# Designing a minibinder against a bacterial helix-turn-helix regulator

The target was a bacterial helix-turn-helix transcriptional regulator.

Target sequence: MGNGKLKQQFGRRLRVLRVLRDITQEQLAERCGVSVDHLSMLERGINGPSFDLLERLADVLGVRVKEMFDFELLEPREGA

Starting minibinder: METKEEILKDYYDTFEALARLKNGNSGYLSSRSRRLIRKFYREMKREIERIDDIDEAYRIADRHLDRFLREA

Co-folded model of the target and the binder:
């Protein structure tokens, strides 16, 4: 059932949400109180966020926490 | 442990995700979006193939993603 890719799915969703808001990794890291390297590792799926960081990310991005786990990234052929 | 190929695929999928979300999360990509995705992927691939540092490859990929958003 699980494919062991939860961190990768979260990281890609986080990256998409950030870029849609026209925020750089540096700007998001600063607003969330983490290093740019830490944020980069989250987006790369190397690390997962603490619950505190997850809440800060959601606040800065203007989304609910559950939206950060909405992995509706479909490939065109699967969606067709 | 990540390879350049994995980085390139991850960011190709990210380009597609962004394009779909800008089109109202429809799941279908226009011809313009597909051309833009290919353009940025090729430019990103050329730069990443010239370096060996995986962390630098991610930084390069993210810069191309940021530029892609501004043109998409």
């Amino acid at each position: 059932m699980g494919n062991g890719k939860l961190k990768q799915q979260f990281g890609r969703r986080l990256r998409v949400l950030r870029v849609l808001r026209d925020i750089t990794q540096e700007q998001l890291a600063e607003r969330c109180g983490v290093s740019v390297d830490h944020l980069s590792m989250l987006e790369r799926g190397i690390n997962g966020p603490s619950f505190d960081l997850l809440e800060r990310l959601a606040d800065v991005l203007g989304v609910r926490v559950k939206e950060m786990f909405d992995f509706e990234l479909l490939e065109p052929r699967e969606g067709a | 442990m990540e390879t350049k190929e994995e980085i390139l695929k991850d960011y190709y999928d990210t380009f597609e995700a962004l394009a779909r979300l800008k089109n109202g999360n429809s799941g279908y990509l226009s011809s313009r979006s597909r051309r833009l995705i290919r353009k940025f992927y090729r430019e990103m691939k050329r730069e990443i193939e010239r370096i060996d540092d995986i962390d630098e490859a991610y930084r390069i990929a993210d810069r191309h993603l940021d530029r892609f958003l501004r043109e998409a």

All structures and binding effects described here came from computation, and none was measured.

## The middle of binder helices 3 and 1

The first variant, L65W, was predicted to impair binding severely. In the starting design, L65 on binder helix 3 lay against the target's R15 and V19. With tryptophan there, the binder could not be placed reliably on the target. The large, rigid ring probably needed more room than this site offered.

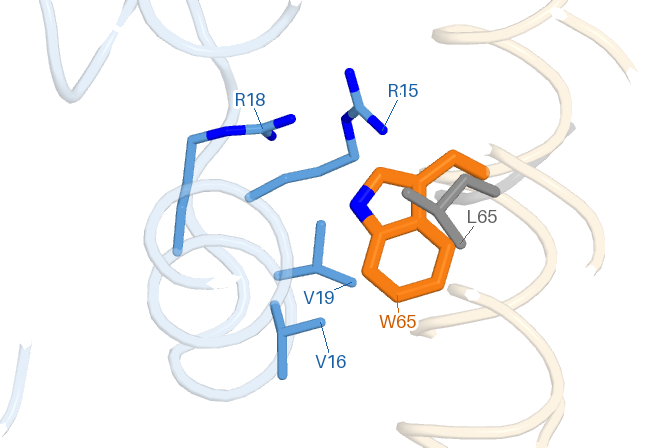
L65W overlaid on the earlier design's pose near target R15, V16, R18 and V19, with the old side chain gray, the new one orange and target residues blue. Dashes in these pictures mark polar contacts in a single prediction; some don't hold up in repeat predictions, and the text doesn't count them.

D62S left computed binding about level. The aspartate, also on helix 3, had formed a salt bridge with target R18 while sitting near the negatively charged target E43. Serine made no lasting contact, so an attraction and a repulsion may have been lost together. The starting design remained the incumbent, the best design so far.

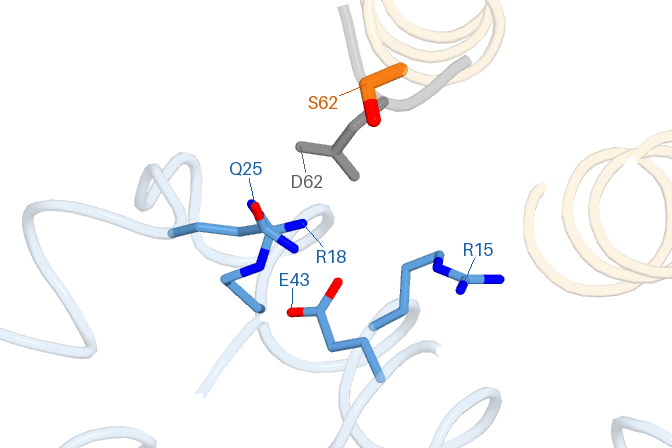
D62S with target R15, R18, Q25 and E43.

With A17R, computed binding went down sharply. The alanine on binder helix 1 had only grazed target V16 and L73, and the arginine variant had no dependable bound arrangement. A long, charged side chain likely fitted poorly beside these nonpolar residues, and the swap was dropped.

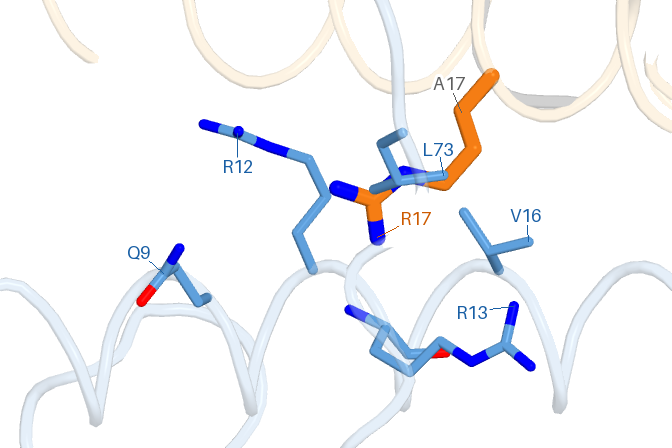
A17R overlaid on the earlier design's pose near target R12, R13, V16 and L73.

D66R was predicted to improve binding and became the incumbent. The aspartate on helix 3 had been close to target D22, another negative charge. Arginine removed that pairing and rested against target V19, as its hydrocarbon stem allows. These benefits apparently outweighed its proximity to the positive target R18.

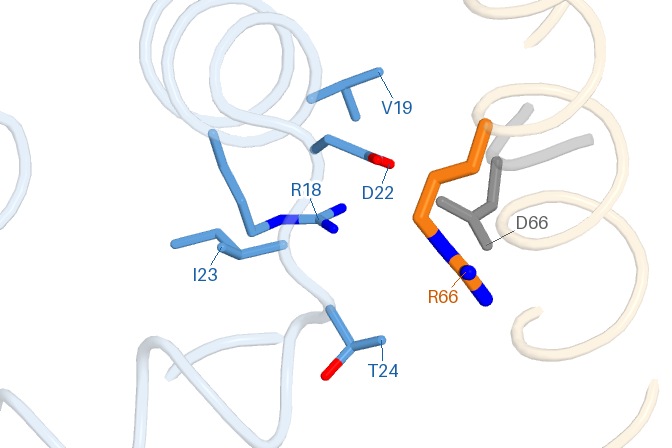
D66R with target R18, V19, D22, I23 and T24.

Y11F made little difference to computed binding and was not kept. On helix 1, the tyrosine had both leaned on target R15 and hydrogen-bonded to it. Phenylalanine preserved only the packing, while binder L21 lost touch with target V16. The hydroxyl therefore seemed dispensable when the ring stayed.

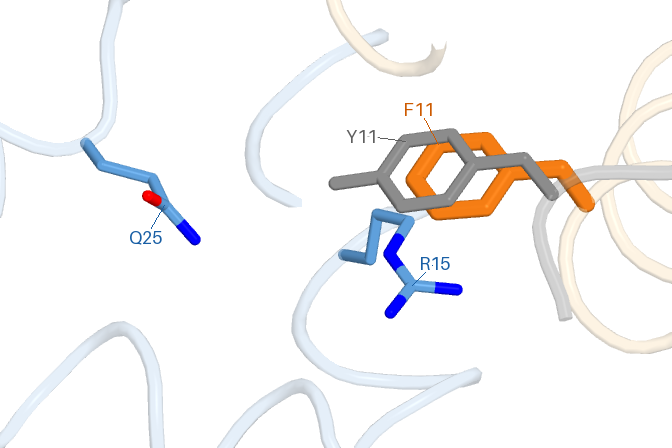
Y11F with target R15 and Q25.

## The end of binder helix 3

Computed binding went up with L69M, which was carried forward. Leucine had contacted target V19 and L20, whereas methionine contacted only V19. The contacts did not explain the gain.

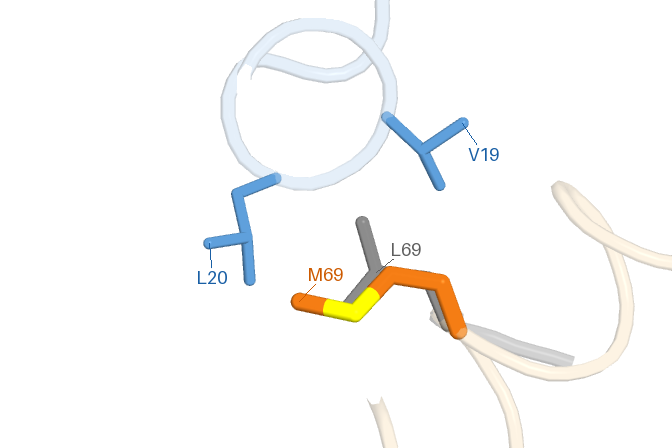
L69M with target V19 and L20.

M69N, at the same position, was predicted to improve binding further and gave the next incumbent. Asparagine stayed against target V19 and added a hydrogen bond to its backbone, and binder R66 gained contact with target T24. A short amide can pair with an exposed backbone group in a way that leucine and methionine cannot, which plausibly helped here.

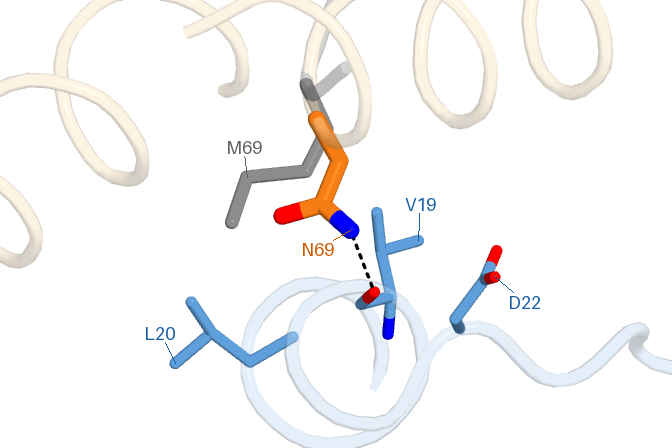
M69N with target V19, L20 and D22.

## The face of binder helix 1

After A17G, computed binding was essentially unchanged, and alanine was retained. In the incumbent, it sat against target L74. Glycine only skimmed target L73 and L74, and binder R66 lost its contact with target T24. Read alongside A17R, this suggested that staying small mattered more here than the alanine's own packing.

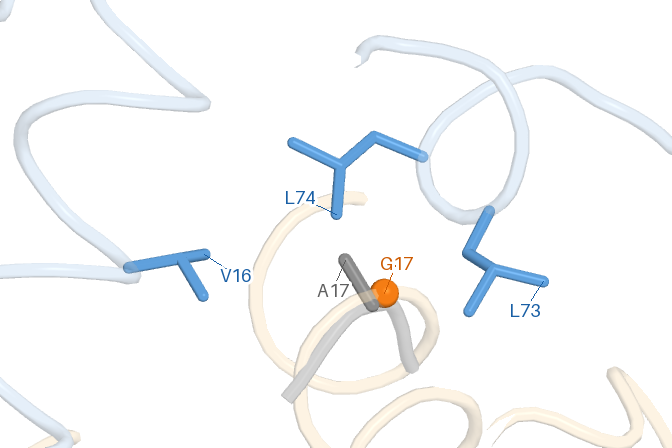
A17G with target V16, L73 and L74.

D10E+T14L+L18V was predicted to improve binding, and all three swaps entered the incumbent. Binder D10 had formed salt bridges with target R12 and R15, and glutamate kept only the one to R15. At position 14, leucine gave up the threonine's hydrogen bond to R15 but lay against both arginines. The shorter V18 all but withdrew from target L20, and binder L65 lost contact with R15. Arginine stems can serve as a nonpolar surface, which may have suited leucine, but no single swap could be credited.

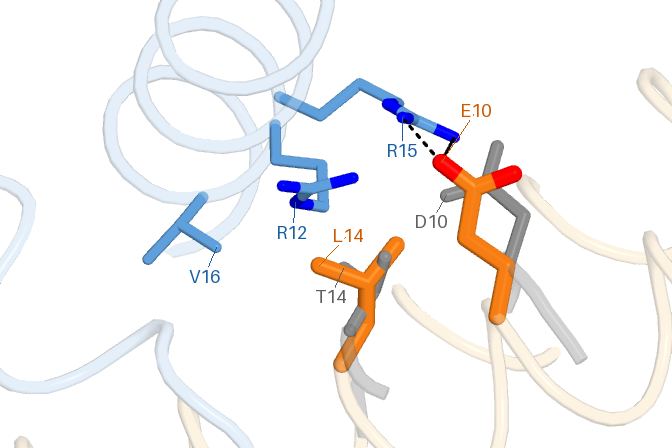
T14L and D10E with target R12, R15 and V16.

L21F had no appreciable effect on computed binding, so the incumbent stood. Leucine had been touching target L20, while phenylalanine also reached target R13, V16 and L73. The ring was accommodated, but broader contact did not by itself bring a predicted gain.

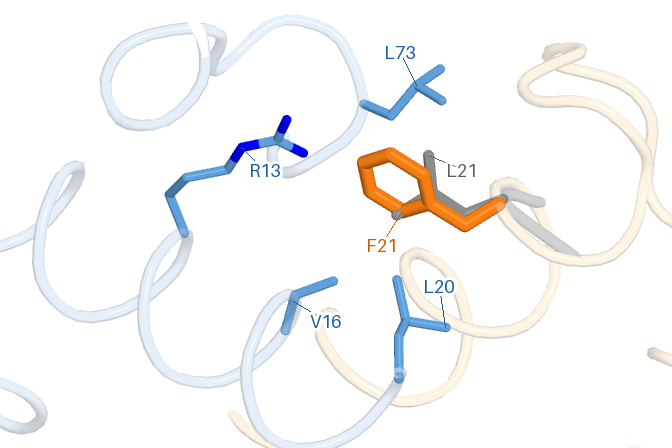
L21F with target R13, V16, L20 and L73.

## Around the target's R12, R15 and V19

Computed binding went down steeply for R34I+L65F+R66K, which was discarded. Position 34, on binder helix 2, had no persistent target contact with either residue. F65 extended the leucine's contact with target V19 to R15 and V16. K66 merely brushed target R18, V19, I23 and T24, where arginine had rested on V19 and T24, and binder L21 left target L20. As suspected for L65W, a ring may have crowded the site, although either of the other swaps could have caused the loss.

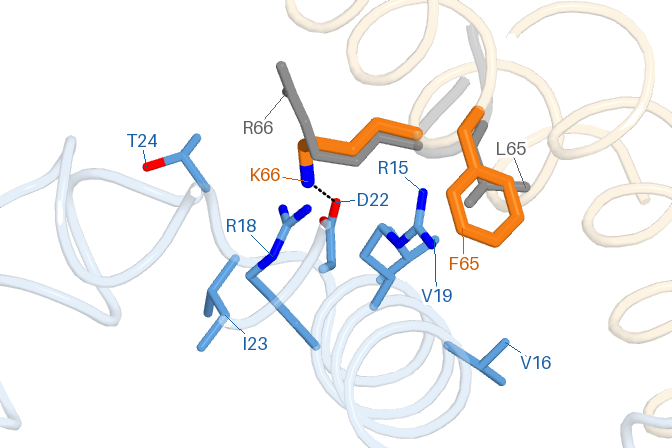
R66K and L65F with target R15, V16, R18, V19, I23 and T24.

Y11E was predicted to impair binding and was set aside. Glutamate replaced the tyrosine's hydrogen bond to target R15 with a salt bridge. Binder D62 also paired with R15, while binder E10 switched from R15 to target R12. Because phenylalanine had been tolerated, the likeliest reading was that position 11 benefited more from a ring than from another acid.

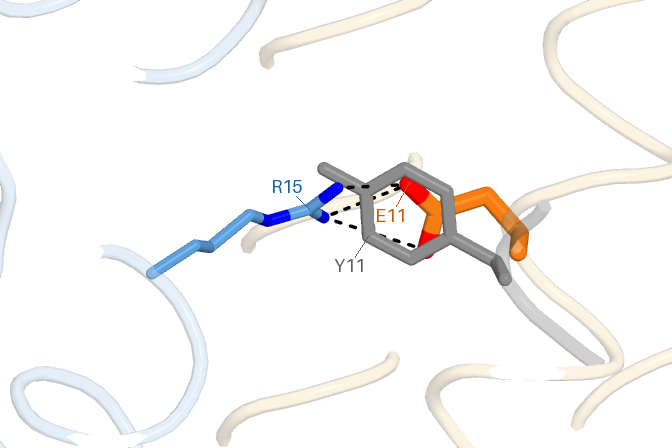
Y11E with target R15.

With D13E+L14M+Y28A, computed binding went down, leaving the incumbent in place. Neither acid at binder position 13 held a target contact, and M14 lay against target R12 and R15 as leucine had. Alanine in the binder loop removed the tyrosine's faint contact with target G79. Elsewhere, binder E10 gained a salt bridge to R12, and binder L21 lost target L20. That lost packing may have contributed, but the swaps could not be separated.

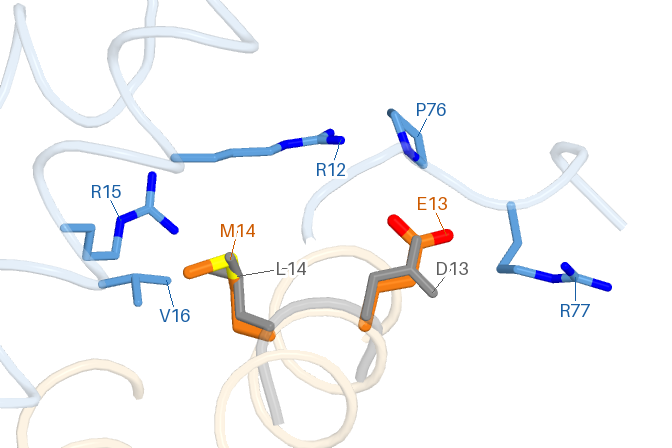
L14M and D13E with target R12, R15, V16, P76 and R77.

## The binder loop by the target's L73, and the R44 edge

E2Y+K22N+G27W was predicted to impair binding greatly and was not adopted. Near the binder's N-terminus, tyrosine traded the glutamate's salt bridge with target R44 for a hydrogen bond to that residue's backbone. N22 scarcely reached target L20, on which the longer lysine had rested. W27 gave the loop a contact with target L73 that glycine had lacked, and binder N69 picked up L20. The lost charge pair, the shorter side chain and the bulky ring were all possible causes.

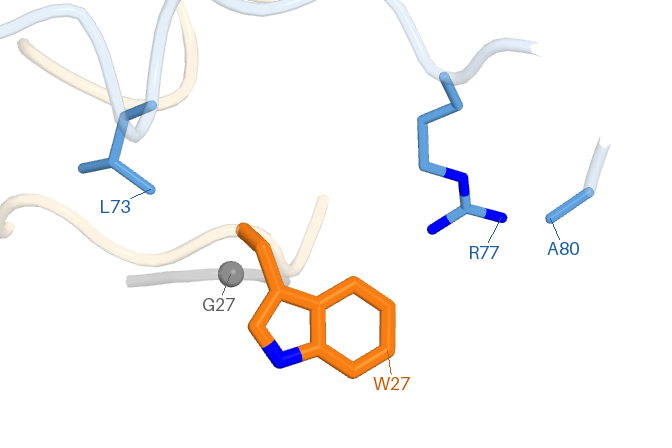
G27W with target L73, R77 and A80.

Y11F+L21I+G27L raised computed binding and became the incumbent. F11 lay against target R15 in place of the tyrosine's hydrogen bond. I21 kept the leucine's contact with target L20 and added L73, which L27 also reached from the loop. Binder E10 moved its salt bridge from R15 to target R12, while binder D62 paired with R15 and binder L65 regained contact with it. Y11F alone had been neutral in an earlier design, so nonpolar packing around L73 was a plausible source of the gain, though it was never isolated.

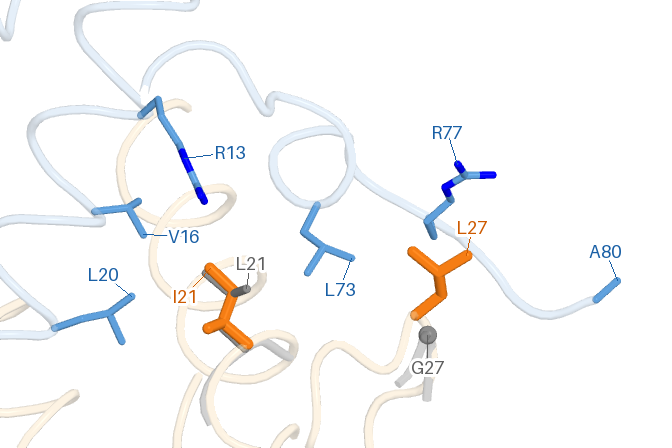
L21I and G27L with target R13, V16, L20, L73 and R77.

Computed binding held roughly steady with Y58N, and tyrosine stayed. Both residues rested against target R44 from helix 3, and binder E10 added packing against target R12 in the variant. This contact with R44 did not appear to require a ring.

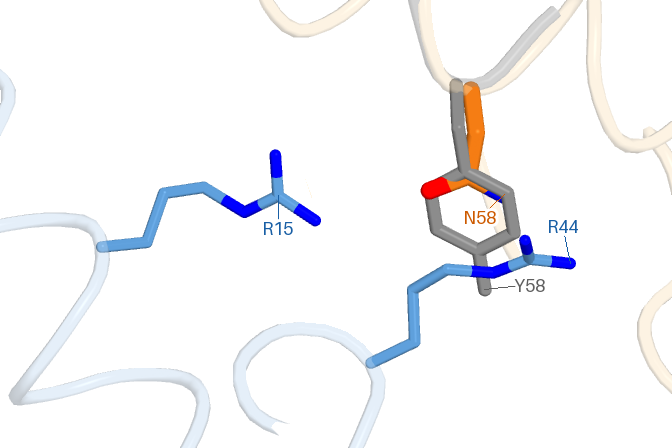
Y58N with target R15 and R44.

N25G was predicted to leave binding much as it was, and it was not kept. The loop asparagine had lain against target L73, which glycine hardly reached, and binder L27 lost its contact there too. This tolerance argued against treating the loop's contacts with L73 as essential.

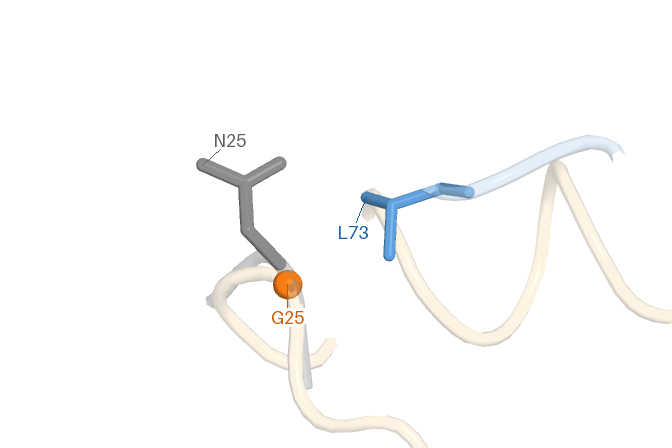
N25G with target L73.

## The whole interface

The best design overall came from the Y11F+L21I+G27L variant and differed from the start by D10E+Y11F+T14L+L18V+L21I+G27L+D66R+L69N. It had a confidently modelled interface and was predicted to bind far better than the starting design.

Final minibinder: METKEEILKEFYDLFEAVARIKNGNSLYLSSRSRRLIRKFYREMKREIERIDDIDEAYRIADRHLRRFNREA

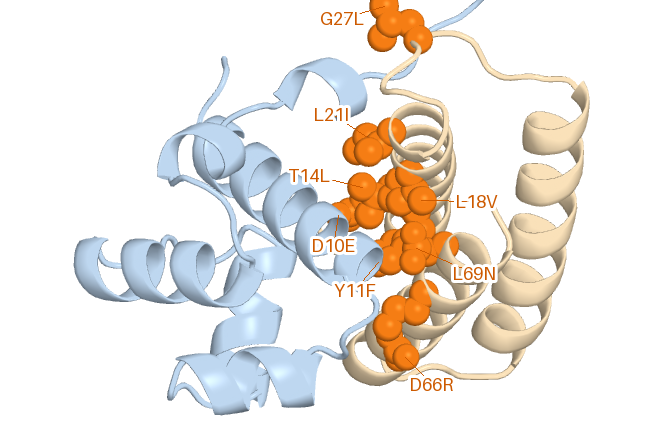
The final complex, with the target pale blue, the binder pale orange and side chains that differ from the start shown as orange spheres.

The predictions favored a binder that met the target's arginines with both acids and nonpolar side chains. Binder E10 paired with target R12, D62 with R15 and R18, and E2 and D55 with R44, although D62 could be replaced at little predicted cost. Binder L14 rested on R12 and F11 on R15, and position 11 did better with a ring than with glutamate.

Around target V19, the favored binder residues were leucine at 65, arginine at 66 and asparagine at 69, the last bonding to the target backbone. Binder R70 supplied a salt bridge to target D22. On the nonpolar patch formed by target L20, L73 and L74, the favored arrangement had a small residue at binder position 17, with I21 and the stem of K22 against L20. Binder R20, I21, N25 and L27 gathered around L73, where the loop contacts seemed optional.

The predictions argued most clearly against tryptophan at binder position 65 and arginine at 17, and also against acids at 11 and 66. Phenylalanine at 65 and tryptophan at 27 were suspect only as parts of combined swaps. Throughout, extra contacts alone were a poor guide, and the predictions appeared to favor side chains whose size and charge matched their surroundings.